Mutations in an antibody Fv directed at a yjgF family protein

The target was a bacterial putative translation initiation inhibitor of the yjgF family.

Target sequence: MAPKQVIKTSNAPDPVGPYNQAIKAGDFIYCSGQIAIDPAVNEITCLGDIEKETFQVLKNLAEVLKAGGAKIDDVIKTTIYLTDLSNFQIVNKVYSDFFNIENPPARACVEVSSLPKGVLVEIDCIAFLD

Starting Fv, numbered sequentially along each chain: VH: QVQLVQSGAEVKKPGSSVKVSCKASGGTFSKYSFSWVRQAPGQGLEWMGGIIPTSGIINYAQKFQGRVTITADESTSTAYMELSSLRSEDTAVYYCARGSEYSFARLDIWGQGTMVTVSS VL: DIQMTQSPSTLSASVGDRVTITCRASRDVIFQLAWYQQKPGKAPKLLIYLTIFLQSGVPSRFSGSGSGTEFTLTISSLQPDDFATYYCQQTYDQSDLTFGGGTKVEIK

Predicted complex (target, then binder):
């Protein structure tokens, strides 16, 4: 069994602290939470727009998964962190376009006091490679 | 298996209307959006409009606004598209397609198409 | 509405070639763009959604890229099954999800 493998791509935001974009261990990929940083400019260009933040977050996760050899359909668990649960319907609308319609991942959604850089949403995920 | 089965081919005169049906089977009808896309012979694809049954949202492309009516009947798992004031330019294959639950994106299942011919 | 322009309109290629098809939007669609394949007499088939995501069952030789107004579909090594017409579709404007004019890929 190989040790943990670091997953890295320039198509998602560079880590700004002591973490990796994702770690692959066996058949699993554990993705760090993503916020709406646009990796092309390394800035949040949509701050405070929950719909655009959610699109960018999910795109960043998808690029990390791709770098790890996974597809979005391989995701088995997501966690959604919101600063305001009243945003859930909008997040869910965007979210539903990304994931497998027939077999969506397990999910948790929670409200938190604040998120990095003042964003409205953060999402992490776990994928399983068969 | 999820399938979309459309009503049969139609021949229509100019000025009349056509109503095409699209029956969904093998899945939960209310968990998807349904779009109508047409293709004239030798031409590209045109999105005409769609319906999201859970929310009741119905959108029509600007080109067809005022001539197209899209409805759904959840009890029969059937979507309908009616195009009125038909012209020869409306001769096309009309497809229904299934999309995401909350948007018209990701048309992953398509019906077989219904040929509508408009001629005098 | 958002106008979608595909280029080229027709392209000739041999089995094994790398094929690139371009789609340009008249306005920023961010990354809400899909690619469809259509063979004569058949309904379109979804290949890629949201610019980069392969639909289930689509071979990995297909890939998408781009953002904003410029998007590309790439077939890394063309196979006999890939001779078809390809359409892009913007999914940003949910009131009018316009398609590109199509790109026919023909055998050289």
């Amino acid at each position: 069994m190989a040790p943990k493998q670091v997953i890295k791509t320039s198509n998602a935001p560079d880590p700004v602290g002591p973490y990796n974009q994702a770690i692959k261990a066996g058949d699993f990929i554990y993705c760090s939470g993503q916020i709406a940083i646009d990796p092309a400019v390394n800035e949040i260009t949509c701050l405070g727009d929950i719909e655009k933040e959610t699109f960018q977050v999910l795109k960043n996760l998808a690029e990390v998964l791709k770098a790890g050899g996974a597809k979005i359909d391989d995701v088995i668990k997501t966690t959604i962190y919101l600063t305001d649960l009243s945003n859930f319907q909008i997040v869910n609308k965007v979210y539903s376009d990304f994931f497998n319609i027939e077999n969506p991942p397990a999910r948790a959604c929670v409200e938190v006091s604040s998120l990095p850089k003042g964003v409205l949403v953060e999402i992490d995920c776990i994928a399983f490679l068969d | 298996q999820v399938q979309l089965v459309q009503s049969g081919a139609e021949v229509k005169k100019p000025g009349s209307s056509v109503k095409v049906s699209c029956k969904a089977s093998g899945g939960t009808f209310s968990k998807y959006s349904f779009s109508w896309v047409r293709q004239a012979p030798g031409q590209g694809l045109e999105w005409m409009g769609g319906i999201i049954p859970t929310s009741g949202i119905i959108n029509y492309a600007q080109k067809f606004q005022g001539r197209v009516t899209i409805t759904a009947d959840e009890s029969t798992s059937t979507a309908y598209m009616e195009l009125s004031s038909l012209r020869s330019e409306d001769t096309a294959v009309y497809y229904c397609a299934r999309g995401s639950e909350y948007s018209f994106a990701r048309l992953d299942i398509w019906g077989q198409g219904t040929m509508v011919t408009v001629s005098s | 509405d958002i106008q979608m322009t595909q280029s080229p309109s027709t392209l000739s290629a041999s089995v094994g070639d790398r094929v690139t098809i371009t789609c340009r939007a008249s306005r920023d669609v961010i990354f809400q763009l899909a690619w469809y394949q259509q063979k004569p007499g058949k309904a379109p088939k979804l290949l890629i959604y949201l610019t980069i995501f392969l639909q289930s069952g689509v071979p990995s030789r297909f890939s998408g890229s781009g953002s904003g107004t410029e998007f590309t579909l790439t077939i890394s090594s063309l196979q006999p099954d890939d001779f078809a017409t390809y359409y892009c579709q913007q999914t940003y404007d949910q009131s009018d999800l316009t398609f590109g004019g199509g790109t026919k890929v023909e055998i050289k």

All structures and changes in binding were computed, and none was checked by experiment.

Trial 1. Carrying light-chain Gln32Ile + Leu50Asn + Phe53Met, the Fv was predicted to bind more weakly than its parent, the starting design. No reliable pose emerged. In the parent, Gln32 lay against target Phe55, while in CDR-L2 Leu50 covered target Asp97 and Phe98, and Phe53 covered Ala62, Ile72 and Phe98. A polar amide and a flexible methionine probably suited this largely hydrophobic patch less well.

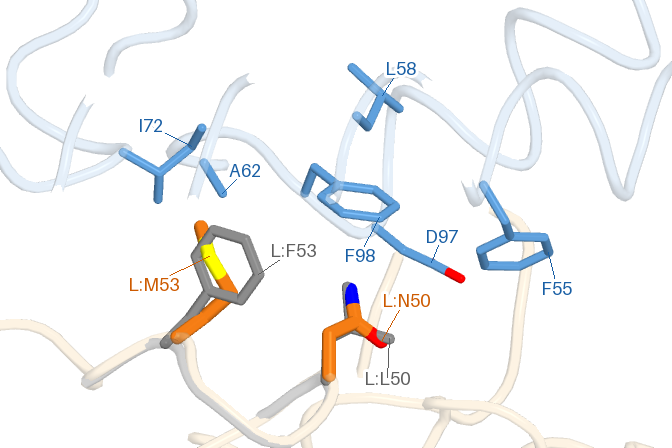
Light-chain Leu50Asn and Phe53Met overlaid on the parent's pose near target Phe55, Ile72 and Phe98, with old side chains gray, new ones orange and target residues blue. In every panel, a dashed line is a polar contact in that particular model; the discussion ignores those that don't recur across predictions.

Trial 2. Heavy-chain Ser100Lys + Tyr102Ile with light-chain Leu50Asn likely made a much looser binder. The model could not place it with confidence. In CDR-H3, Ser100 had hydrogen-bonded to target Asp97, and Tyr102 had rested on target Lys93 and Ser96. Lysine complements aspartate in charge but may have been too long here, and Leu50's hydrophobic surface was again removed.

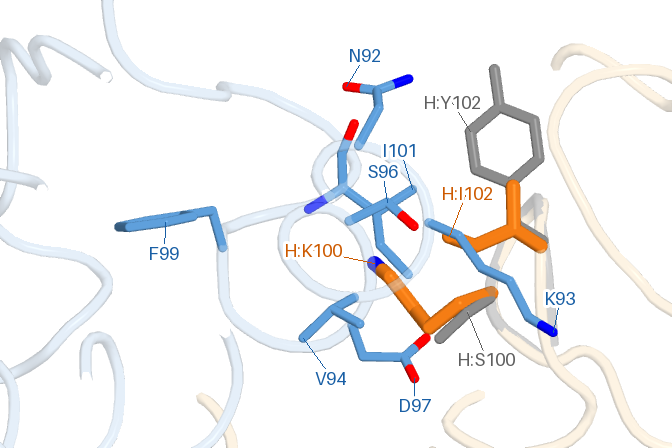
Heavy-chain Ser100Lys and Tyr102Ile overlaid on the parent's pose near target Lys93, Ser96 and Asp97.

Trial 3. Heavy-chain Ser103Asp with light-chain Ile30Leu + Ser56Val was a large predicted setback. The pose was uncertain. Ser103 had also hydrogen-bonded to target Asp97, so the mutation plausibly set one carboxylate against another. Ile30 had contacted target Lys52, whereas Ser56 only grazed target Asp73.

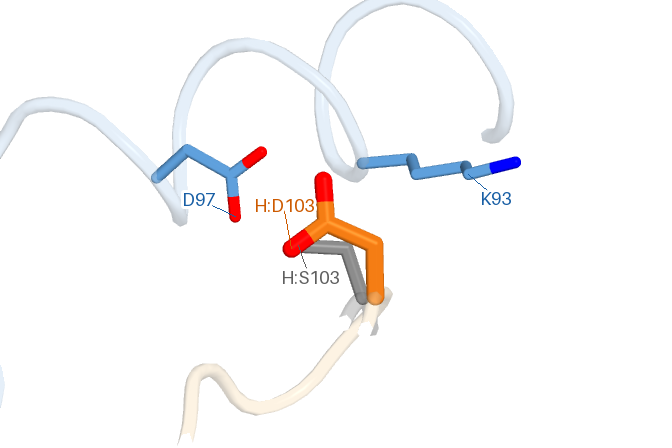
Heavy-chain Ser103Asp overlaid on the parent's pose beside target Lys93 and Asp97.

Trial 4. The verdict on heavy-chain Ser103Tyr with light-chain Tyr49Asn + Ile52Lys was much poorer predicted binding. No dependable complex was obtained. Tyrosine kept a hydroxyl at 103, but probably held it too far out to replace serine's bond to target Asp97. Framework Tyr49 had both leaned on target Phe98 and hydrogen-bonded to its backbone, a reach asparagine likely lacked. Ile52 had touched target Glu63.

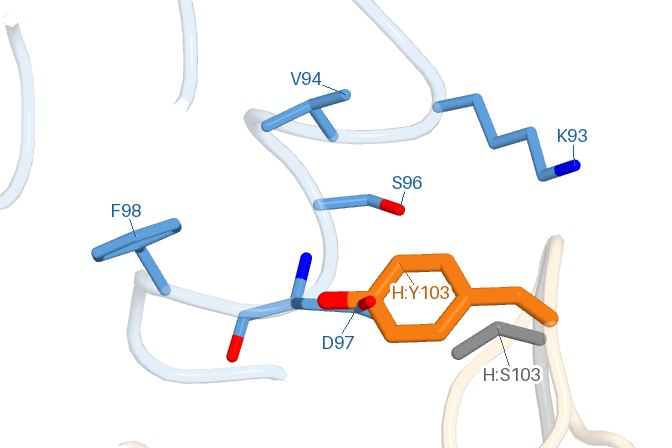
Heavy-chain Ser103Tyr overlaid on the parent's pose near target Lys93, Ser96 and Asp97.

Trial 5. Set against the parent, heavy-chain Glu101Leu with light-chain Gln32Phe came out far better in the prediction. Position 32 left target Phe55 and laid its new ring against Glu51, Lys93 and Val94. Heavy-chain Arg98 and Arg106 picked up target Ile101, and Arg106 bonded to the Phe98 backbone, although light-chain Phe31 lost target Lys59 and light-chain Phe53 lost Ala62 and Ile72. Neither residue at heavy-chain 101 touched the target consistently, but removing a negative charge near an acidic surface may have helped. Both mutations passed into the new parent.

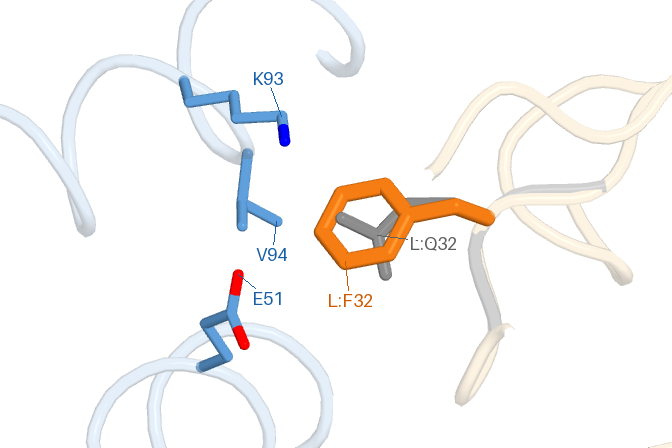
Light-chain Gln32Phe among target Glu51, Lys93 and Val94, with the old binder overlaid on the new pose.

Trial 6. With light-chain Leu50Phe + Phe53Val, the Fv was probably a much weaker binder than the parent. Phe50 added target Phe55 to leucine's contacts, but Val53 reached only target Phe98, giving up Phe55 and Lys59. Heavy-chain Arg98 also lost target Ile101 and its salt bridge to Glu102. Moving the ring along CDR-L2 seemed to unsettle distant contacts too.

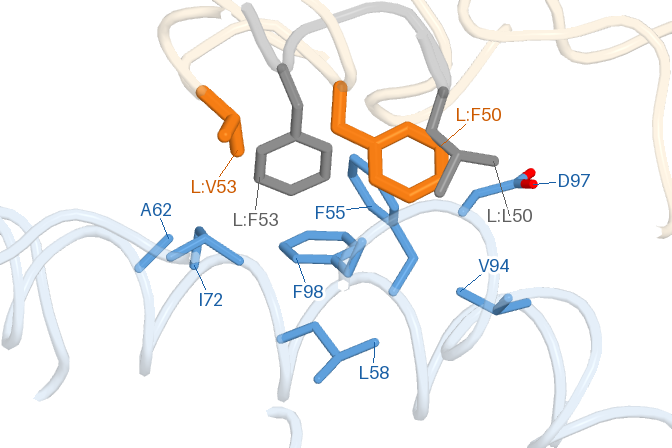
Light-chain Leu50Phe and Phe53Val near target Phe55, Asp97 and Phe98.

Trial 7. Heavy-chain Gly27Phe + Tyr32Glu with light-chain Ser56Arg was expected to loosen binding greatly. Arg56 gained a salt bridge to target Asp73, but Phe27 found no stable partner. Tyr32 had contacted target Ile101 and hydrogen-bonded to Glu102, whereas Glu32 merely brushed Asn100. Heavy-chain Arg98 lost Ile101 and Glu102 as well, perhaps because the new carboxylate repelled that acidic loop.

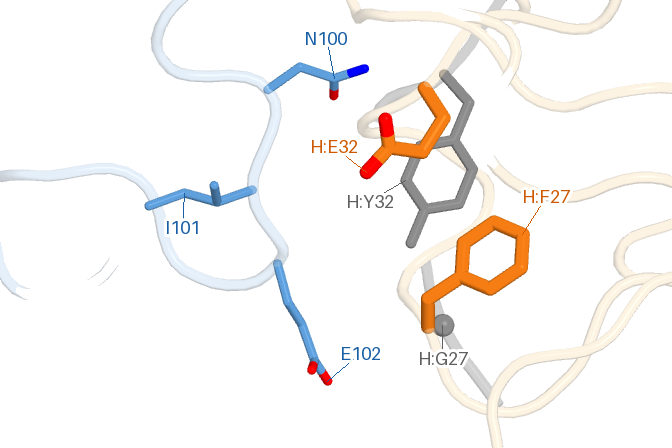
Heavy-chain Gly27Phe and Tyr32Glu beside target Asn100, Ile101 and Glu102.

Trial 8. Introduced into the parent, heavy-chain Tyr102Lys with light-chain Phe32Leu was a major setback for modelled binding. The binder could not be positioned reliably. Tyr102 had lain on target Asn92 and Ser96, and Phe32 on Glu51, Lys93 and Val94. A flexible lysine was probably a poor substitute for a flat ring against this helix, particularly near target Lys93.

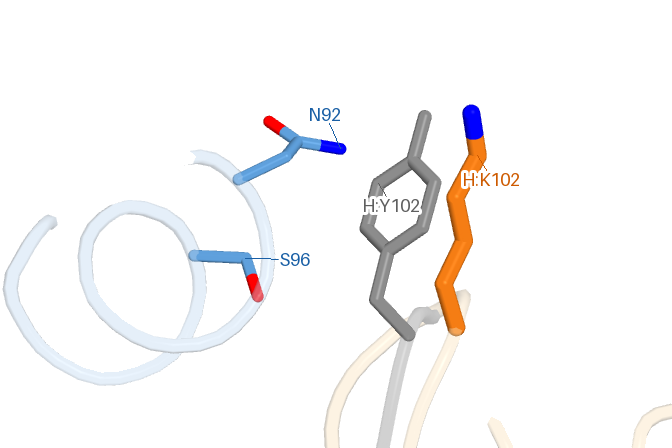
Heavy-chain Tyr102Lys overlaid on the parent's pose at target Asn92 and Ser96.

Trial 9. For heavy-chain Arg98Phe + Ser100Val + Ala105His, the calculation pointed to much poorer binding. It gave no trustworthy pose. Phenylalanine could not reproduce Arg98's salt bridge to target Glu102, nor valine Ser100's side-chain bond to Asp97. Ala105 had only skimmed target Asp97, and histidine may have crowded it.

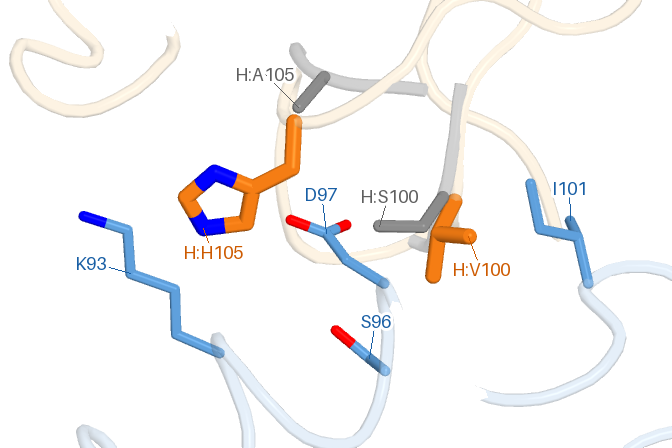
Heavy-chain Ser100Val and Ala105His overlaid on the parent's pose near target Asp97 and Ile101.

Trial 10. Compared with the parent, heavy-chain Tyr32Ser with light-chain Phe32Gln + Ile52Val was predicted to be better. The restored Gln32 traded ring packing for a hydrogen bond to target Glu51. Ser32 scarcely reached target Ile101 and Glu102, and Val52 kept Phe55 but lost Lys59. Heavy-chain Ser103 gained target Lys93 and light-chain Phe53 regained Ile72, while light-chain Phe31 lost Lys52. Neither ring at position 32 was evidently essential, which hinted that the retained heavy-chain Leu101 had mattered in trial 5. This variant became the parent.

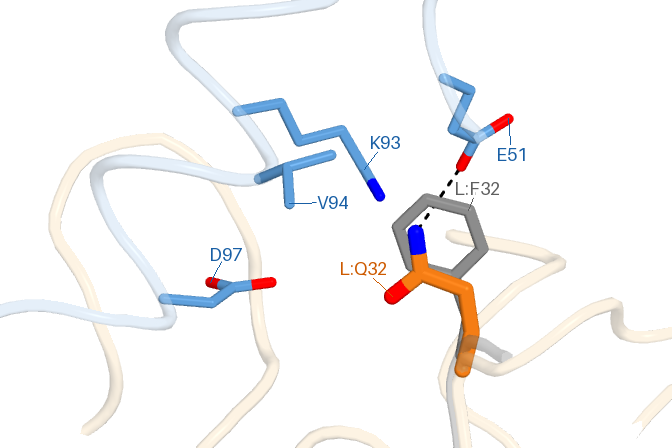
Light-chain Phe32Gln near target Glu51, Lys93 and Val94.

Trial 11. Bearing heavy-chain Ser100Asn + Tyr102Asn and light-chain Ser56Lys, the Fv probably bound far more weakly. Asn100 still bonded to target Asp97 and added the Ser96 backbone, but left Ile101. Asn102 kept target Ser96 without Asn92, and Lys56 hardly met Asp73. Heavy-chain Lys31 lost its bond to the target Glu102 backbone, and heavy-chain Arg98 and Ser103 lost packing. Preserving the Asp97 bond was apparently not enough.

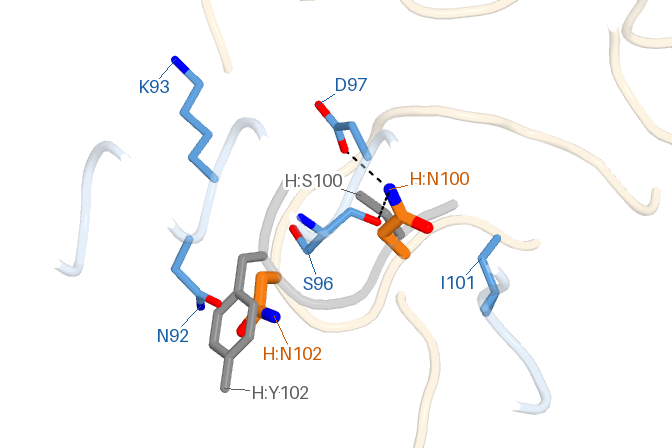
Heavy-chain Ser100Asn and Tyr102Asn near target Asn92, Ser96 and Asp97.

Trial 12. Heavy-chain Gly27Tyr + Ala105Leu with light-chain Phe31Ile likely loosened binding substantially. No convincing pose was found. Phe31 in CDR-L1 had spanned target Glu51, Phe55 and Val94, a breadth isoleucine probably could not cover. Gly27 and Ala105 had sat just at the edge of target Glu102 and Asp97, possibly without room for bulk.

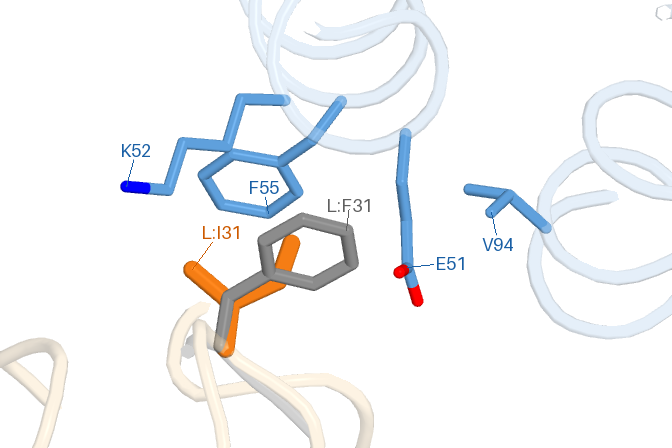
Light-chain Phe31Ile overlaid on the parent's pose near target Glu51, Phe55 and Val94.

Trial 13. Heavy-chain Arg98Tyr + Ser100His with light-chain Val52Met was a severe predicted setback. The pose shifted. Tyr98 held no lasting contact, forfeiting the salt bridge to target Glu102, and His100 abandoned Asp97 for the Asn100–Glu102 loop. Heavy-chain Tyr102 followed, leaving target Asn92 for Asn100 and Pro104. Met52 added target Lys59, which apparently could not offset CDR-H3 slipping along the surface.

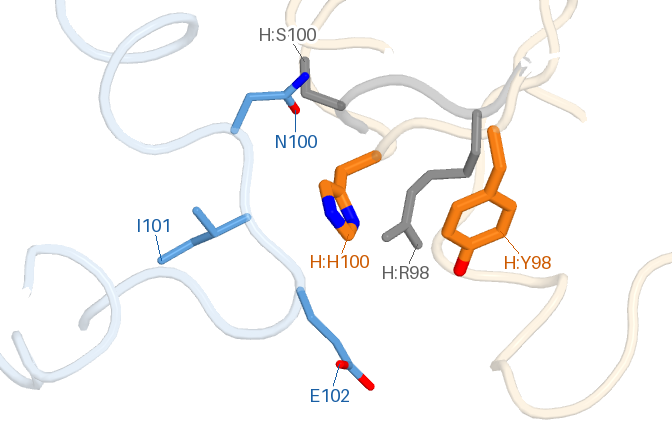
Heavy-chain Arg98Tyr and Ser100His at target Asn100, Ile101 and Glu102, with the old binder overlaid on the new pose.

Trial 14. The computed result for heavy-chain Arg98Gly with light-chain Ile30Leu + Gln32Met was much poorer binding. Gly98 lost target Ile101 and Glu102, Met32 lost the hydrogen bond to Glu51, and Leu30 moved from Lys52 to Glu51. Heavy-chain Arg106 exchanged the target Phe99 backbone for that of Asn100. Acidic groups at both ends of the site had lost partners, a plausible cause.

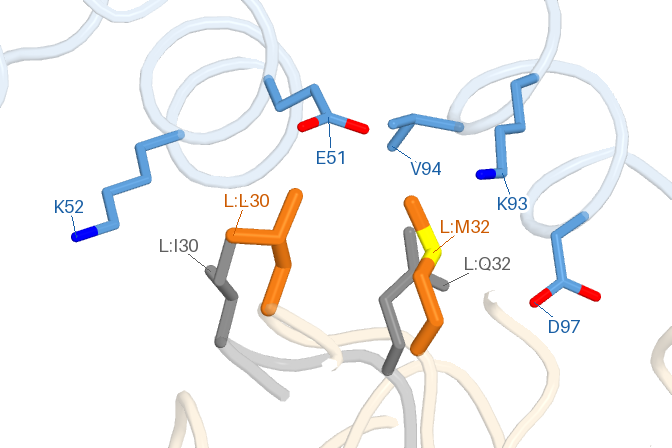
Light-chain Ile30Leu and Gln32Met near target Glu51, Lys52 and Lys93.

Trial 15. Measured only by prediction against the parent, light-chain Ile30Val + Val52Ile + Tyr92Lys came out better. In CDR-L3, Tyr92 had just brushed target Glu51, whereas Lys92 formed a salt bridge with it. Val30 contacted target Glu51 as well as Lys52, the restored Ile52 recovered Lys59, and light-chain Gln32 gained a hydrogen bond to Lys93. Charge pairing was an attractive explanation, though no mutation was isolated. All three were kept.

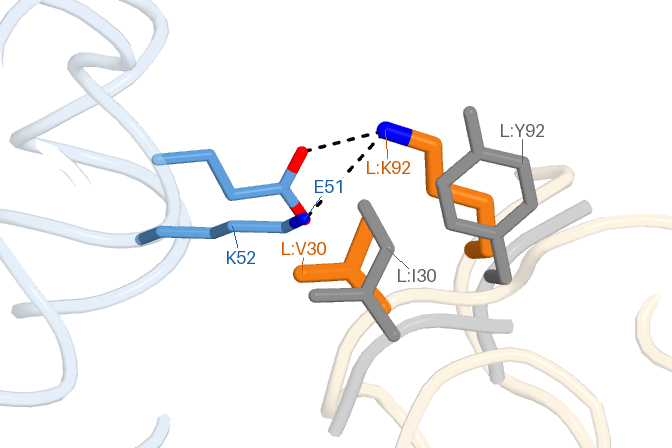
Light-chain Ile30Val and Tyr92Lys beside target Glu51 and Lys52.

That variant was the best overall, with a confidently modelled interface and far better predicted binding than the start. It differed by heavy-chain Tyr32Ser + Glu101Leu and light-chain Ile30Val + Tyr92Lys.

Final Fv: VH: QVQLVQSGAEVKKPGSSVKVSCKASGGTFSKSSFSWVRQAPGQGLEWMGGIIPTSGIINYAQKFQGRVTITADESTSTAYMELSSLRSEDTAVYYCARGSLYSFARLDIWGQGTMVTVSS VL: DIQMTQSPSTLSASVGDRVTITCRASRDVVFQLAWYQQKPGKAPKLLIYLTIFLQSGVPSRFSGSGSGTEFTLTISSLQPDDFATYYCQQTKDQSDLTFGGGTKVEIK

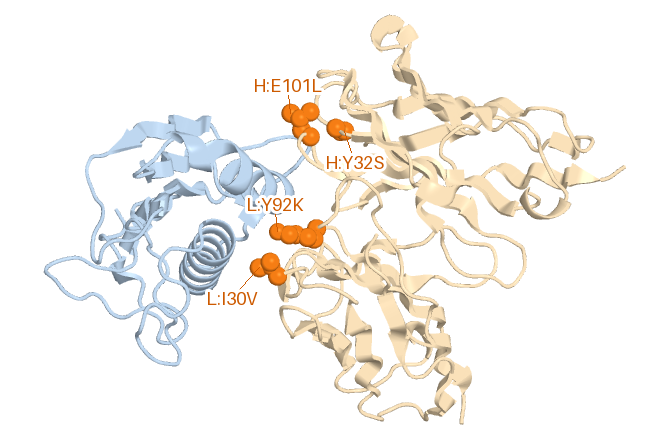
The final complex, with the target pale blue, the binder pale orange and side chains that differ from the start as orange spheres.

The predictions favored a binder that paired the target's acidic groups and covered its hydrophobic patch, although mutations always came in groups, so each preference is an inference. Target Asp97 suited small hydroxyls at heavy-chain 100 and 103, with the heavy-chain Tyr102 ring alongside on Asn92 and Ser96. Target Glu102 suited heavy-chain Arg98, while heavy-chain Arg106 bonded to the Asp97–Phe99 backbone. Target Glu51 suited a cation at light-chain 92, an amide or phenyl ring at 32 and a β-branched residue at 30. The patch around target Phe55 and Phe98 favored aromatics at light-chain 31, 49 and 53, leucine at 50 and an aliphatic residue at 52.

The predictions argued against acids at heavy-chain 32, 103 and perhaps 101, larger residues at heavy-chain 27, 100, 103 and 105, and replacing heavy-chain Arg98 or Tyr102. A peripheral salt bridge from light-chain 56 to target Asp73 did not make up for losing contacts at Ile101 and Glu102.